# Side-chain swaps in a nanobody against a DUF3224 protein

The target is a bacterial DUF3224 domain-containing protein: MTELPKKTTVATFAITQWDETVTHEPKAGEGGAKMARVVVRKTFSGPLEATSVADVLTARGEGGAGYLASELVDGTLDGRRGTFVLQHGGIDDGGTQRAFGCVVAGSGTGQLRGLRGDVVYAHDESGARITLTYSLES

The starting binder is a nanobody, numbered sequentially along its chain: QVQLVESGGGLVQAGDSLRLSCAASGRTDGINEMGWFRQAPGKERERVASINWVSGKTDYADSVKGRFTISRDNAKRTLYLQMNTLKPEDTAVYYCAAFRLEYFAYWGQGTQVTVSS

Computed backbone of the complex, before any changes:
């Protein structure tokens, strides 16, 4: 399978709002996971200058956690203005973290029509970062 | 897990200062970012200030820049928020937060700050 040329772009982000609704609380002493729906807003800086809103489903138990998110991004990616949707998630398994995600194909608007790619969110000594590896189909 | 306990809230007048503290305990390894959020009645919880726990880089909401300072003491596992030149619009419950990933937040129970005119 022949891939289109891809570009890797790294930007920083900060969470600006957090609106959580607990949807399941385990009984005291039984273990299990607390679950929530969260609306999260972010700002992005750098090659991605944007804001976003994400609808997030979280689960957090003793020793582990997971999330799934659907996130609408609005702004400028590498000089191209538009919106696009990310769907992504992460698992924290007792100190080992895994994350995954992609641009939802067909979700791009404006100068971002045809955007496709993968996304990884990370925190480390470089800060809170999003890494987008993408192509544009015309 | 991680437990967060805030202190230092209270009732003050406009122009006053307060210092909030957040003591962290439990399994704190792997915390990537900590911060202060606030929630006024009828509003969503909003970020006030954050600090990257690894690099020390700070970030502030526009409404508090120049008035509030976030800092940390790693030896005491304590996060601080120095709030100067308080205004009535700063009235809110202030929450300490810690994040392992961008969506795995641990929250304290909050401390009330009330600024009267």
């Amino acid at each position: 399978m022949t891939e289109l040329p891809k570009k890797t772009t790294v930007a920083t982000f900060a969470i600006t709002q957090w609106d959580e609704t607990v949807t399941h609380e385990p009984k005291a002493g039984e273990g299990g996971a607390k679950m929530a729906r969260v609306v999260v807003r972010k700002t992005f800086s750098g090659p991605l200058e944007a804001t976003s809103v994400a609808d997030v489903l979280t689960a957090r138990g003793e020793g582990g956690a997971g999330y799934l998110a659907s996130e609408l991004v609005d702004g400028t990616l590498d000089g191209r203005r538009g919106t696009f949707v990310l769907q992504h998630g992460g698992i924290d398994d007792g100190g080992t973290q895994r994350a995954f995600g992609c641009v939802v194909a067909g979700s791009g608007t404006g100068q971002l029509r045809g955007l496709r790619g993968d996304v990884v969110y990370a925190h480390d000594e470089s800060g809170a970062r999003i890494t987008l590896t993408y192509s544009l189909e015309s | 897990q991680v437990q967060l306990v805030e202190s230092g809230g209270g009732l003050v007048q406009a122009g006053d200062s307060l210092r909030l503290s957040c003591a962290a305990s439990g399994r704190t390894d792997g915390i990537n970012e900590m911060g202060w959020f606030r929630q006024a009645p009828g509003k969503e919880r909003e970020r006030v200030a954050s600090i990257n726990w690894v690099s020390g880089k700070t970030d502030y909401a526009d409404s508090v820049k120049g008035r509030f300072t976030i800092s940390r003491d790693n030896a005491k596992r304590t996060l601080y928020l120095q709030m100067n030149t308080l205004k009535p619009e700063d009235t809110a419950v202030y929450y300490c937060a810690a994040f392992r990933l961008e969506y795995f937040a641990y929250w304290g129970q909050g401390t009330q700050v009330t600024v009267s005119s």

Every structure and binding outcome here is a computed prediction, and none has been measured.

## CDR3 and CDR1

Q: What does Phe104Lys, in the binder's CDR3 loop, do?

A: Predicted affinity holds about level, and Phe104 stays. The ring lies against target Ala65, Gly66, Tyr67 and Asp92. Lysine keeps the Ala65 contact and forms a salt bridge with Asp92, which may offset the lost packing.

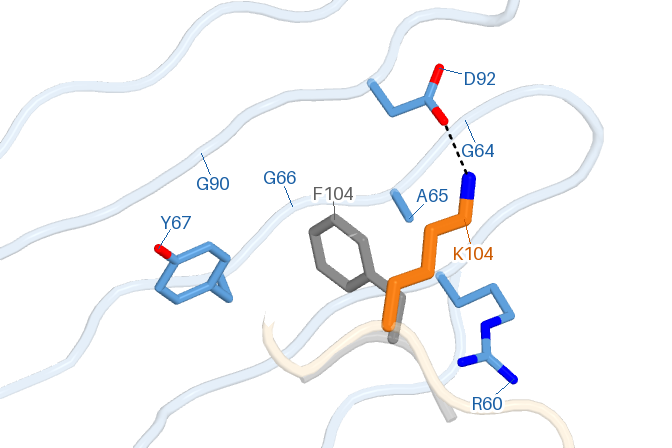
Phe104Lys near target Ala65, Tyr67 and Asp92, with the old side chain gray, the new one orange and target residues blue. Throughout, dashed lines are the polar contacts of just the one model drawn; the text follows the consensus of the predictions, so the two can differ.

Q: How do the CDR3 swaps Phe99Glu and Phe104Arg fare together?

A: Predicted affinity falls sharply, and both are dropped. Phe99 rests against target Trp18 beforehand, but neither new residue can be placed reliably. Trading two aromatic rings for charges may be costly, though neither swap can be blamed alone.

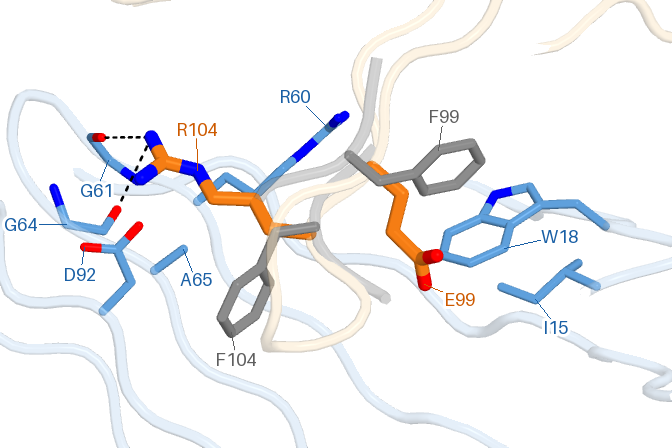
Phe99Glu and Phe104Arg with target Ile15, Trp18, Arg60 and Asp92.

Q: What follows from reversing a CDR1 charge with Glu33Arg?

A: The modelled interface improves, and Arg33 enters the working design. Like glutamate, it hydrogen-bonds to target His123, but it also lies against that residue. Binder Glu102 gains a hydrogen bond to His123 too, so closer engagement of the histidine may explain the gain.

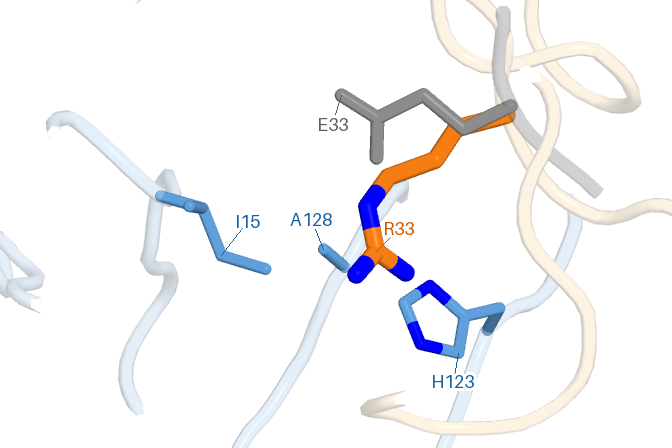
Glu33Arg with target Ile15, His123 and Ala128.

Q: What happens with Tyr103Asn and Ala105Pro in CDR3?

A: Predicted affinity rises, and both are kept. Tyr103 touches a broad target patch, including Trp18, Val40, Val56 and Tyr67, and hydrogen-bonds to Lys42. The smaller asparagine hydrogen-bonds to both Lys42 and Tyr67 and meets Tyr121.

Proline retains alanine's contact with target Trp18 and its backbone hydrogen bond to Arg60, and may stiffen the loop. This step cannot separate the two contributions.

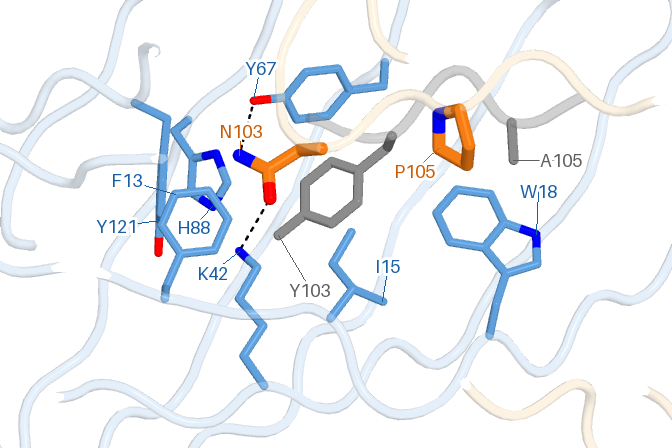
Tyr103Asn and Ala105Pro with target Trp18, Lys42, Tyr67 and Tyr121.

Q: What is the effect of Glu102Thr in CDR3?

A: The predicted effect is neutral, so Glu102 remains. Both side chains touch target Phe13, Tyr121, Ala122 and His123. Threonine adds hydrogen bonds to Ala122 and His123 but loses Ala128, while binder Arg100 leaves target Gln97. These changes may cancel.

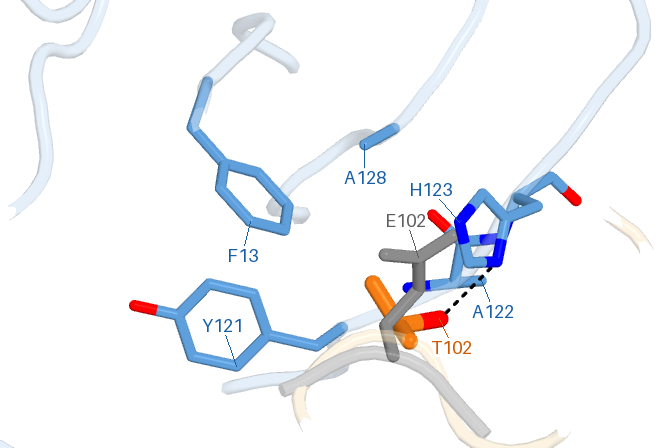
Glu102Thr with target Phe13, Tyr121, Ala122 and His123.

Q: What does Arg33Glu, restoring the original CDR1 residue, do now?

A: The design is predicted to bind better, and Glu33 is carried forward. Since the swaps at 103 and 105, Arg33 only grazes target Ala128, whereas glutamate touches His123 and hydrogen-bonds to it. Both steps at this position suggest that engaging His123 matters more than the sign of the charge.

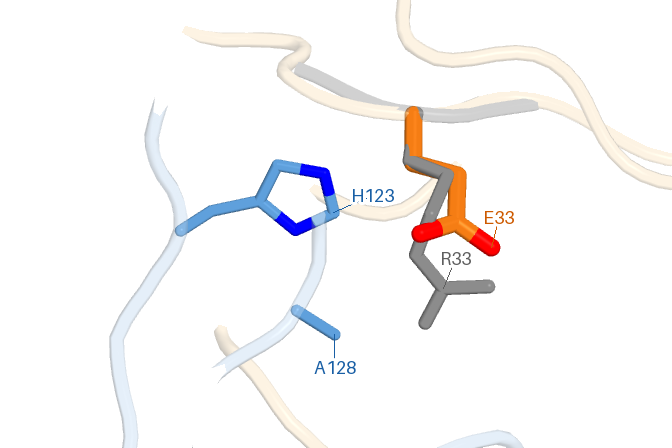
Arg33Glu with target His123 and Ala128.

## Around target Lys42, Tyr67 and Ala65

Q: How does the design respond to Asn103Ile in CDR3?

A: The modelled interface deteriorates greatly, and Asn103 stays. Isoleucine makes nonpolar contacts with target Ile15, Val56 and Tyr67, but its side chain cannot hydrogen-bond to Lys42 or Tyr67. Hydrophobic contact seems a poor substitute for those bonds.

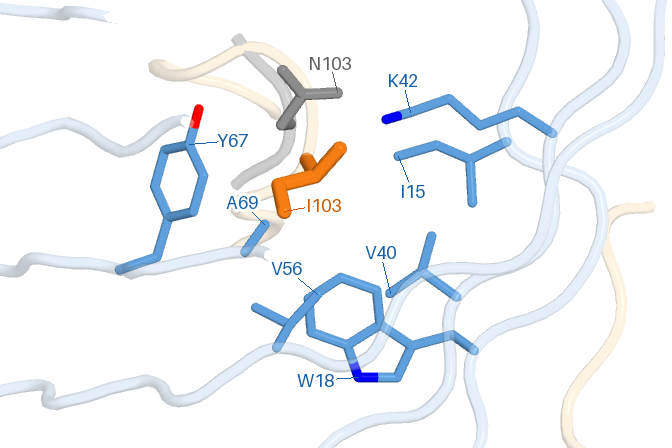
Asn103Ile with target Ile15, Lys42, Val56 and Tyr67.

Q: What about Glu33Asp in CDR1 with Asn103Arg in CDR3?

A: The predicted effect is strongly negative, and neither is kept. The shorter aspartate loses target His123 and only brushes Gly127 and Ala128. Arginine forms a salt bridge with target Glu71, but gives up asparagine's hydrogen bonds and brings positive charge close to Lys42. Either swap could account for the loss.

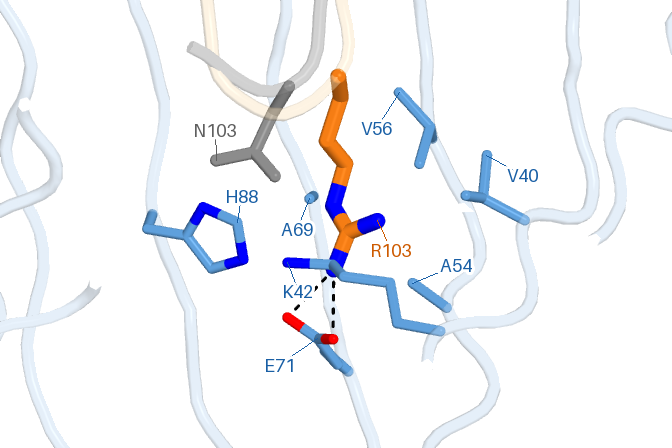
Asn103Arg with target Lys42, Glu71 and His88.

Q: What does Phe104Leu do in CDR3?

A: Predicted binding is about the same, and Phe104 remains. Leucine loses target Arg60 but still covers Thr58, Ala65, Gly66 and Tyr67. As with lysine earlier, an aromatic ring appears dispensable here.

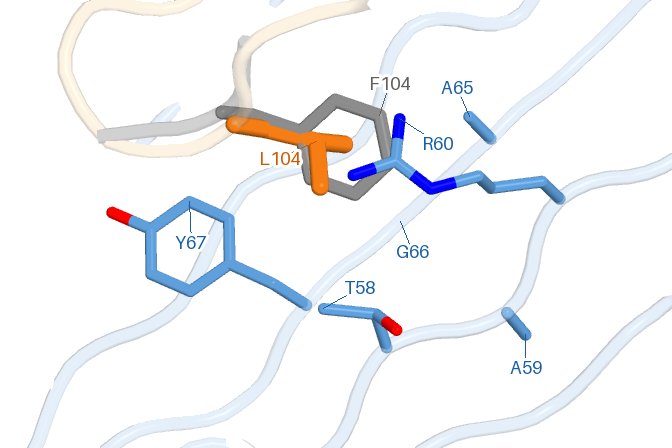
Phe104Leu with target Thr58, Arg60, Ala65 and Tyr67.

Q: How does Tyr106Val, at the end of CDR3, turn out?

A: Predicted affinity falls, so tyrosine is retained. It touches target Ala65 and hydrogen-bonds to Asp92, while valine only skims Arg60. Binder Asn32 also loses its hydrogen bonds to target His123. Valine probably lacks the reach and polar group this site favors.

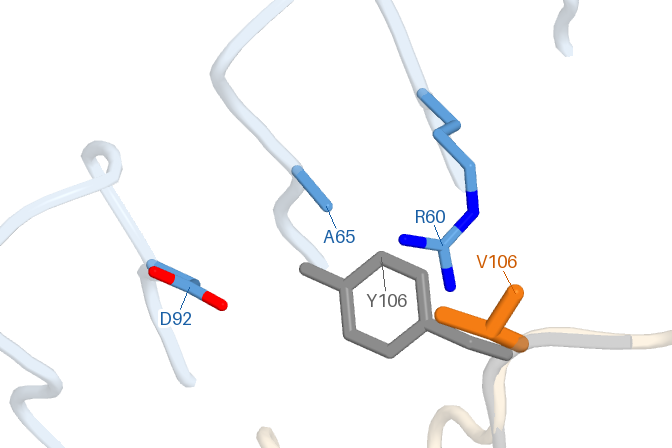
Tyr106Val with target Arg60, Ala65 and Asp92.

## CDR2 and CDR3

Q: What comes of pairing Val54Leu in CDR2 with Glu102Thr in CDR3?

A: The predicted effect is positive, and both join the working design. Valine scarcely reaches target Glu125, while the longer leucine rests against Asp124 and Glu125. Threonine keeps glutamate's hydrogen bond to target His123, adds one to its backbone and picks up Phe13.

The earlier neutral result for Glu102Thr hints that leucine contributes. That design carried Arg33, however, so the credit remains uncertain.

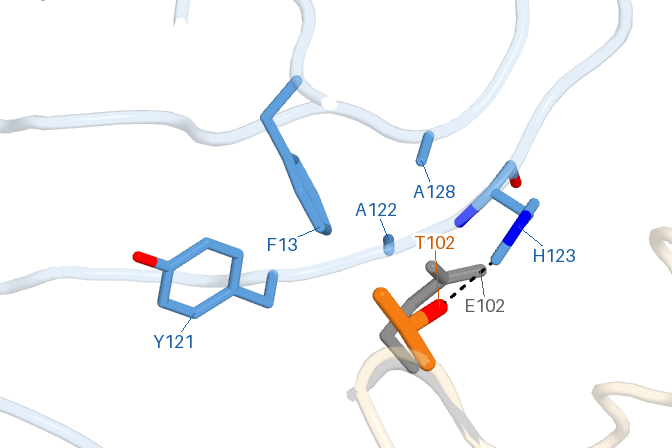
Glu102Thr with target Phe13, Tyr121, His123 and Ala128.

Q: What do Leu101Lys and Phe104His do together in CDR3?

A: This variant is predicted to bind worse and is set aside. Leu101 lies across target Tyr67, Gly90, Ile91 and Asp92, whereas lysine makes only backbone hydrogen bonds, to Gln97 and His123. Histidine keeps just Ala65 and Tyr67 of phenylalanine's target partners. Lost packing at either position is a plausible cause.

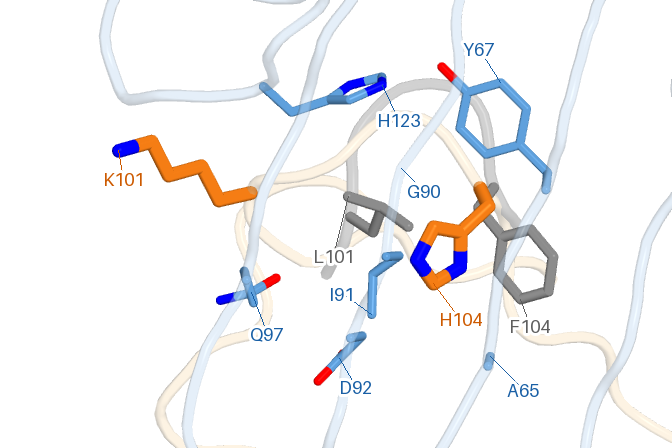
Leu101Lys and Phe104His with target Ala65, Tyr67, Ile91 and Gln97.

Q: What is the result of Asn103Phe in CDR3?

A: Predicted affinity falls steeply, and Asn103 stays. Phenylalanine touches target Tyr67 but loses Tyr121 and the hydrogen bonds to Lys42 and Tyr67. The original tyrosine also bonds to Lys42, so the missing polar group may matter as well as the added bulk.

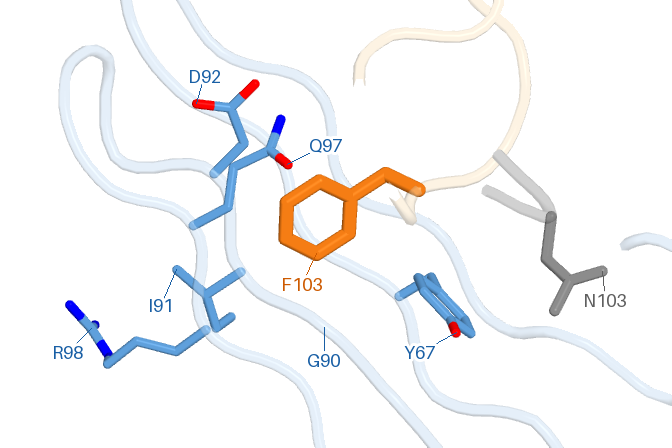
Asn103Phe, with the old binder laid onto the new pose, near target Tyr67, Asp92 and Gln97.

Q: How does Phe99Arg in CDR3 affect the design?

A: The modelled interface deteriorates, and Phe99 is kept. Both residues touch target Ile15 and His123, so their own contacts do not explain the result. Binder framework residue Arg47 does lose contact with target Ala14 and Ile15, and a charge may sit poorly beside the nonpolar Ile15.

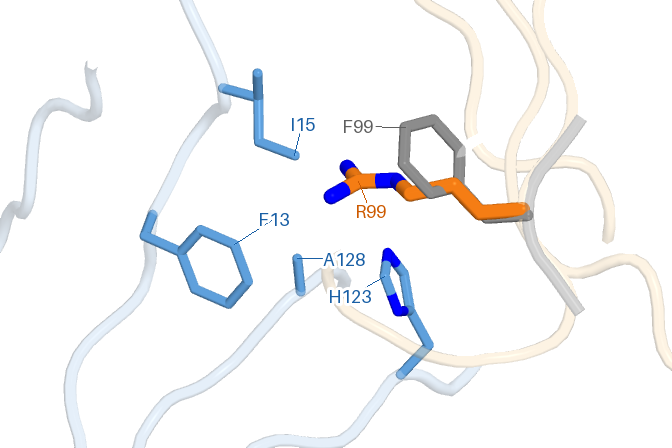
Phe99Arg with target Phe13, Ile15 and His123.

Q: What happens when CDR3 takes Thr102Asp and Pro105Arg?

A: The design is predicted to bind far worse, and both are discarded. Aspartate still hydrogen-bonds to target His123, but loses Phe13 and the bond to the His123 backbone. Arginine touches target Ile15 and Trp18 but lacks proline's backbone hydrogen bond to Arg60. The loop may be shifting, though neither swap is isolated as the cause.

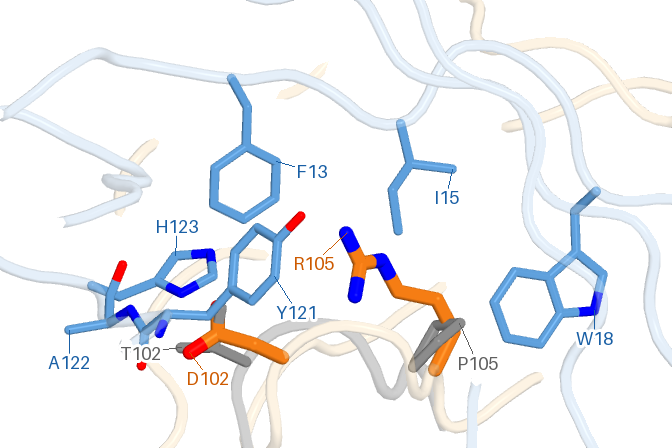
Thr102Asp and Pro105Arg with target Phe13, Trp18 and His123.

## CDR1 beside target Gly94

Q: What does Arg27Thr do in CDR1?

A: Predicted affinity is essentially unchanged, and Arg27 stays. Arginine touches target Gly94 and hydrogen-bonds to its backbone, while threonine makes no lasting contact. That loop contact apparently adds little.

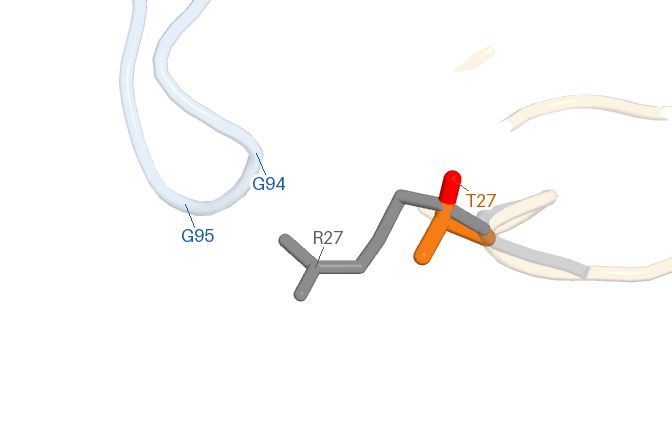
Arg27Thr with target Gly94 and Gly95.

Q: And Arg27Val, at the same position?

A: The predicted effect is again neutral, leaving the working design as it is. Valine also gives up target Gly94, which suggests that this position accepts small polar and nonpolar residues alike.

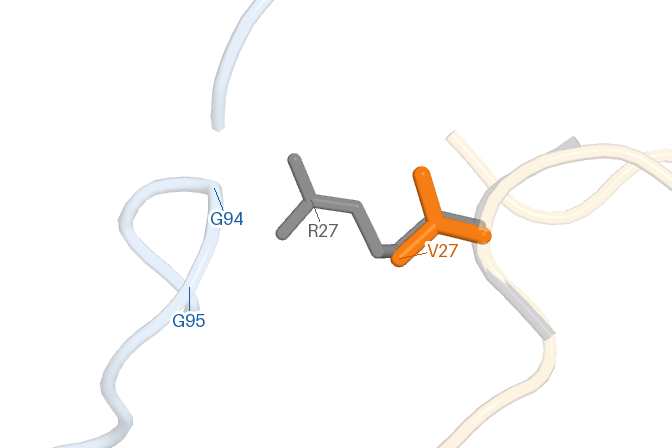
Arg27Val with target Gly94 and Gly95.

## The whole interface

The best design carries Val54Leu, Glu102Thr, Tyr103Asn and Ala105Pro. Its interface is modelled with confidence, and it is predicted to bind far better than the start.

Its sequence is: QVQLVESGGGLVQAGDSLRLSCAASGRTDGINEMGWFRQAPGKERERVASINWLSGKTDYADSVKGRFTISRDNAKRTLYLQMNTLKPEDTAVYYCAAFRLTNFPYWGQGTQVTVSS

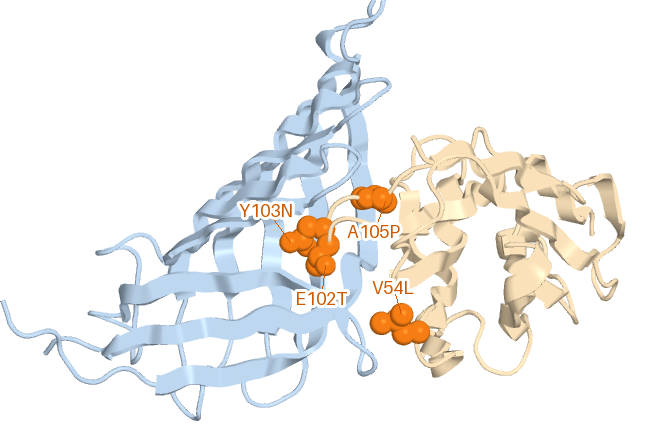
The final complex, with the target pale blue, the binder pale orange and the side chains that differ from the start as orange spheres.

## What this target wants from a binder

The predictions favor an interface carried mainly by CDR3. Binder position 103 is especially sensitive: a small, neutral asparagine bonding to target Lys42 and Tyr67 does far better than isoleucine or phenylalanine. Phe99 against target Ile15 and His123, and Tyr106 reaching target Asp92, are also supported by single swaps.

With less certainty, because their support comes from paired swaps, the models favor nonpolar Leu101 across target Tyr67 and Ile91, and hydrogen-bonding Thr102 at target His123. The same goes for Pro105 beside target Trp18 with its backbone bonded to Arg60, and Leu54 against target Asp124 and Glu125.

Binder position 33 does best with a side chain that reaches target His123, here glutamate. Positions 27 and 104 tolerate the single swaps tried. Binder framework residues Phe37, Arg45, Arg47 and Trp107 line the target strand from Ala14 to Trp18, though their importance is untested.

The predictions argue against losing the hydrogen bonds at binder position 103, placing a charge at 99 or shortening 106 to valine. They also disfavor the combinations that bring positive charge to 101, 103 or 105.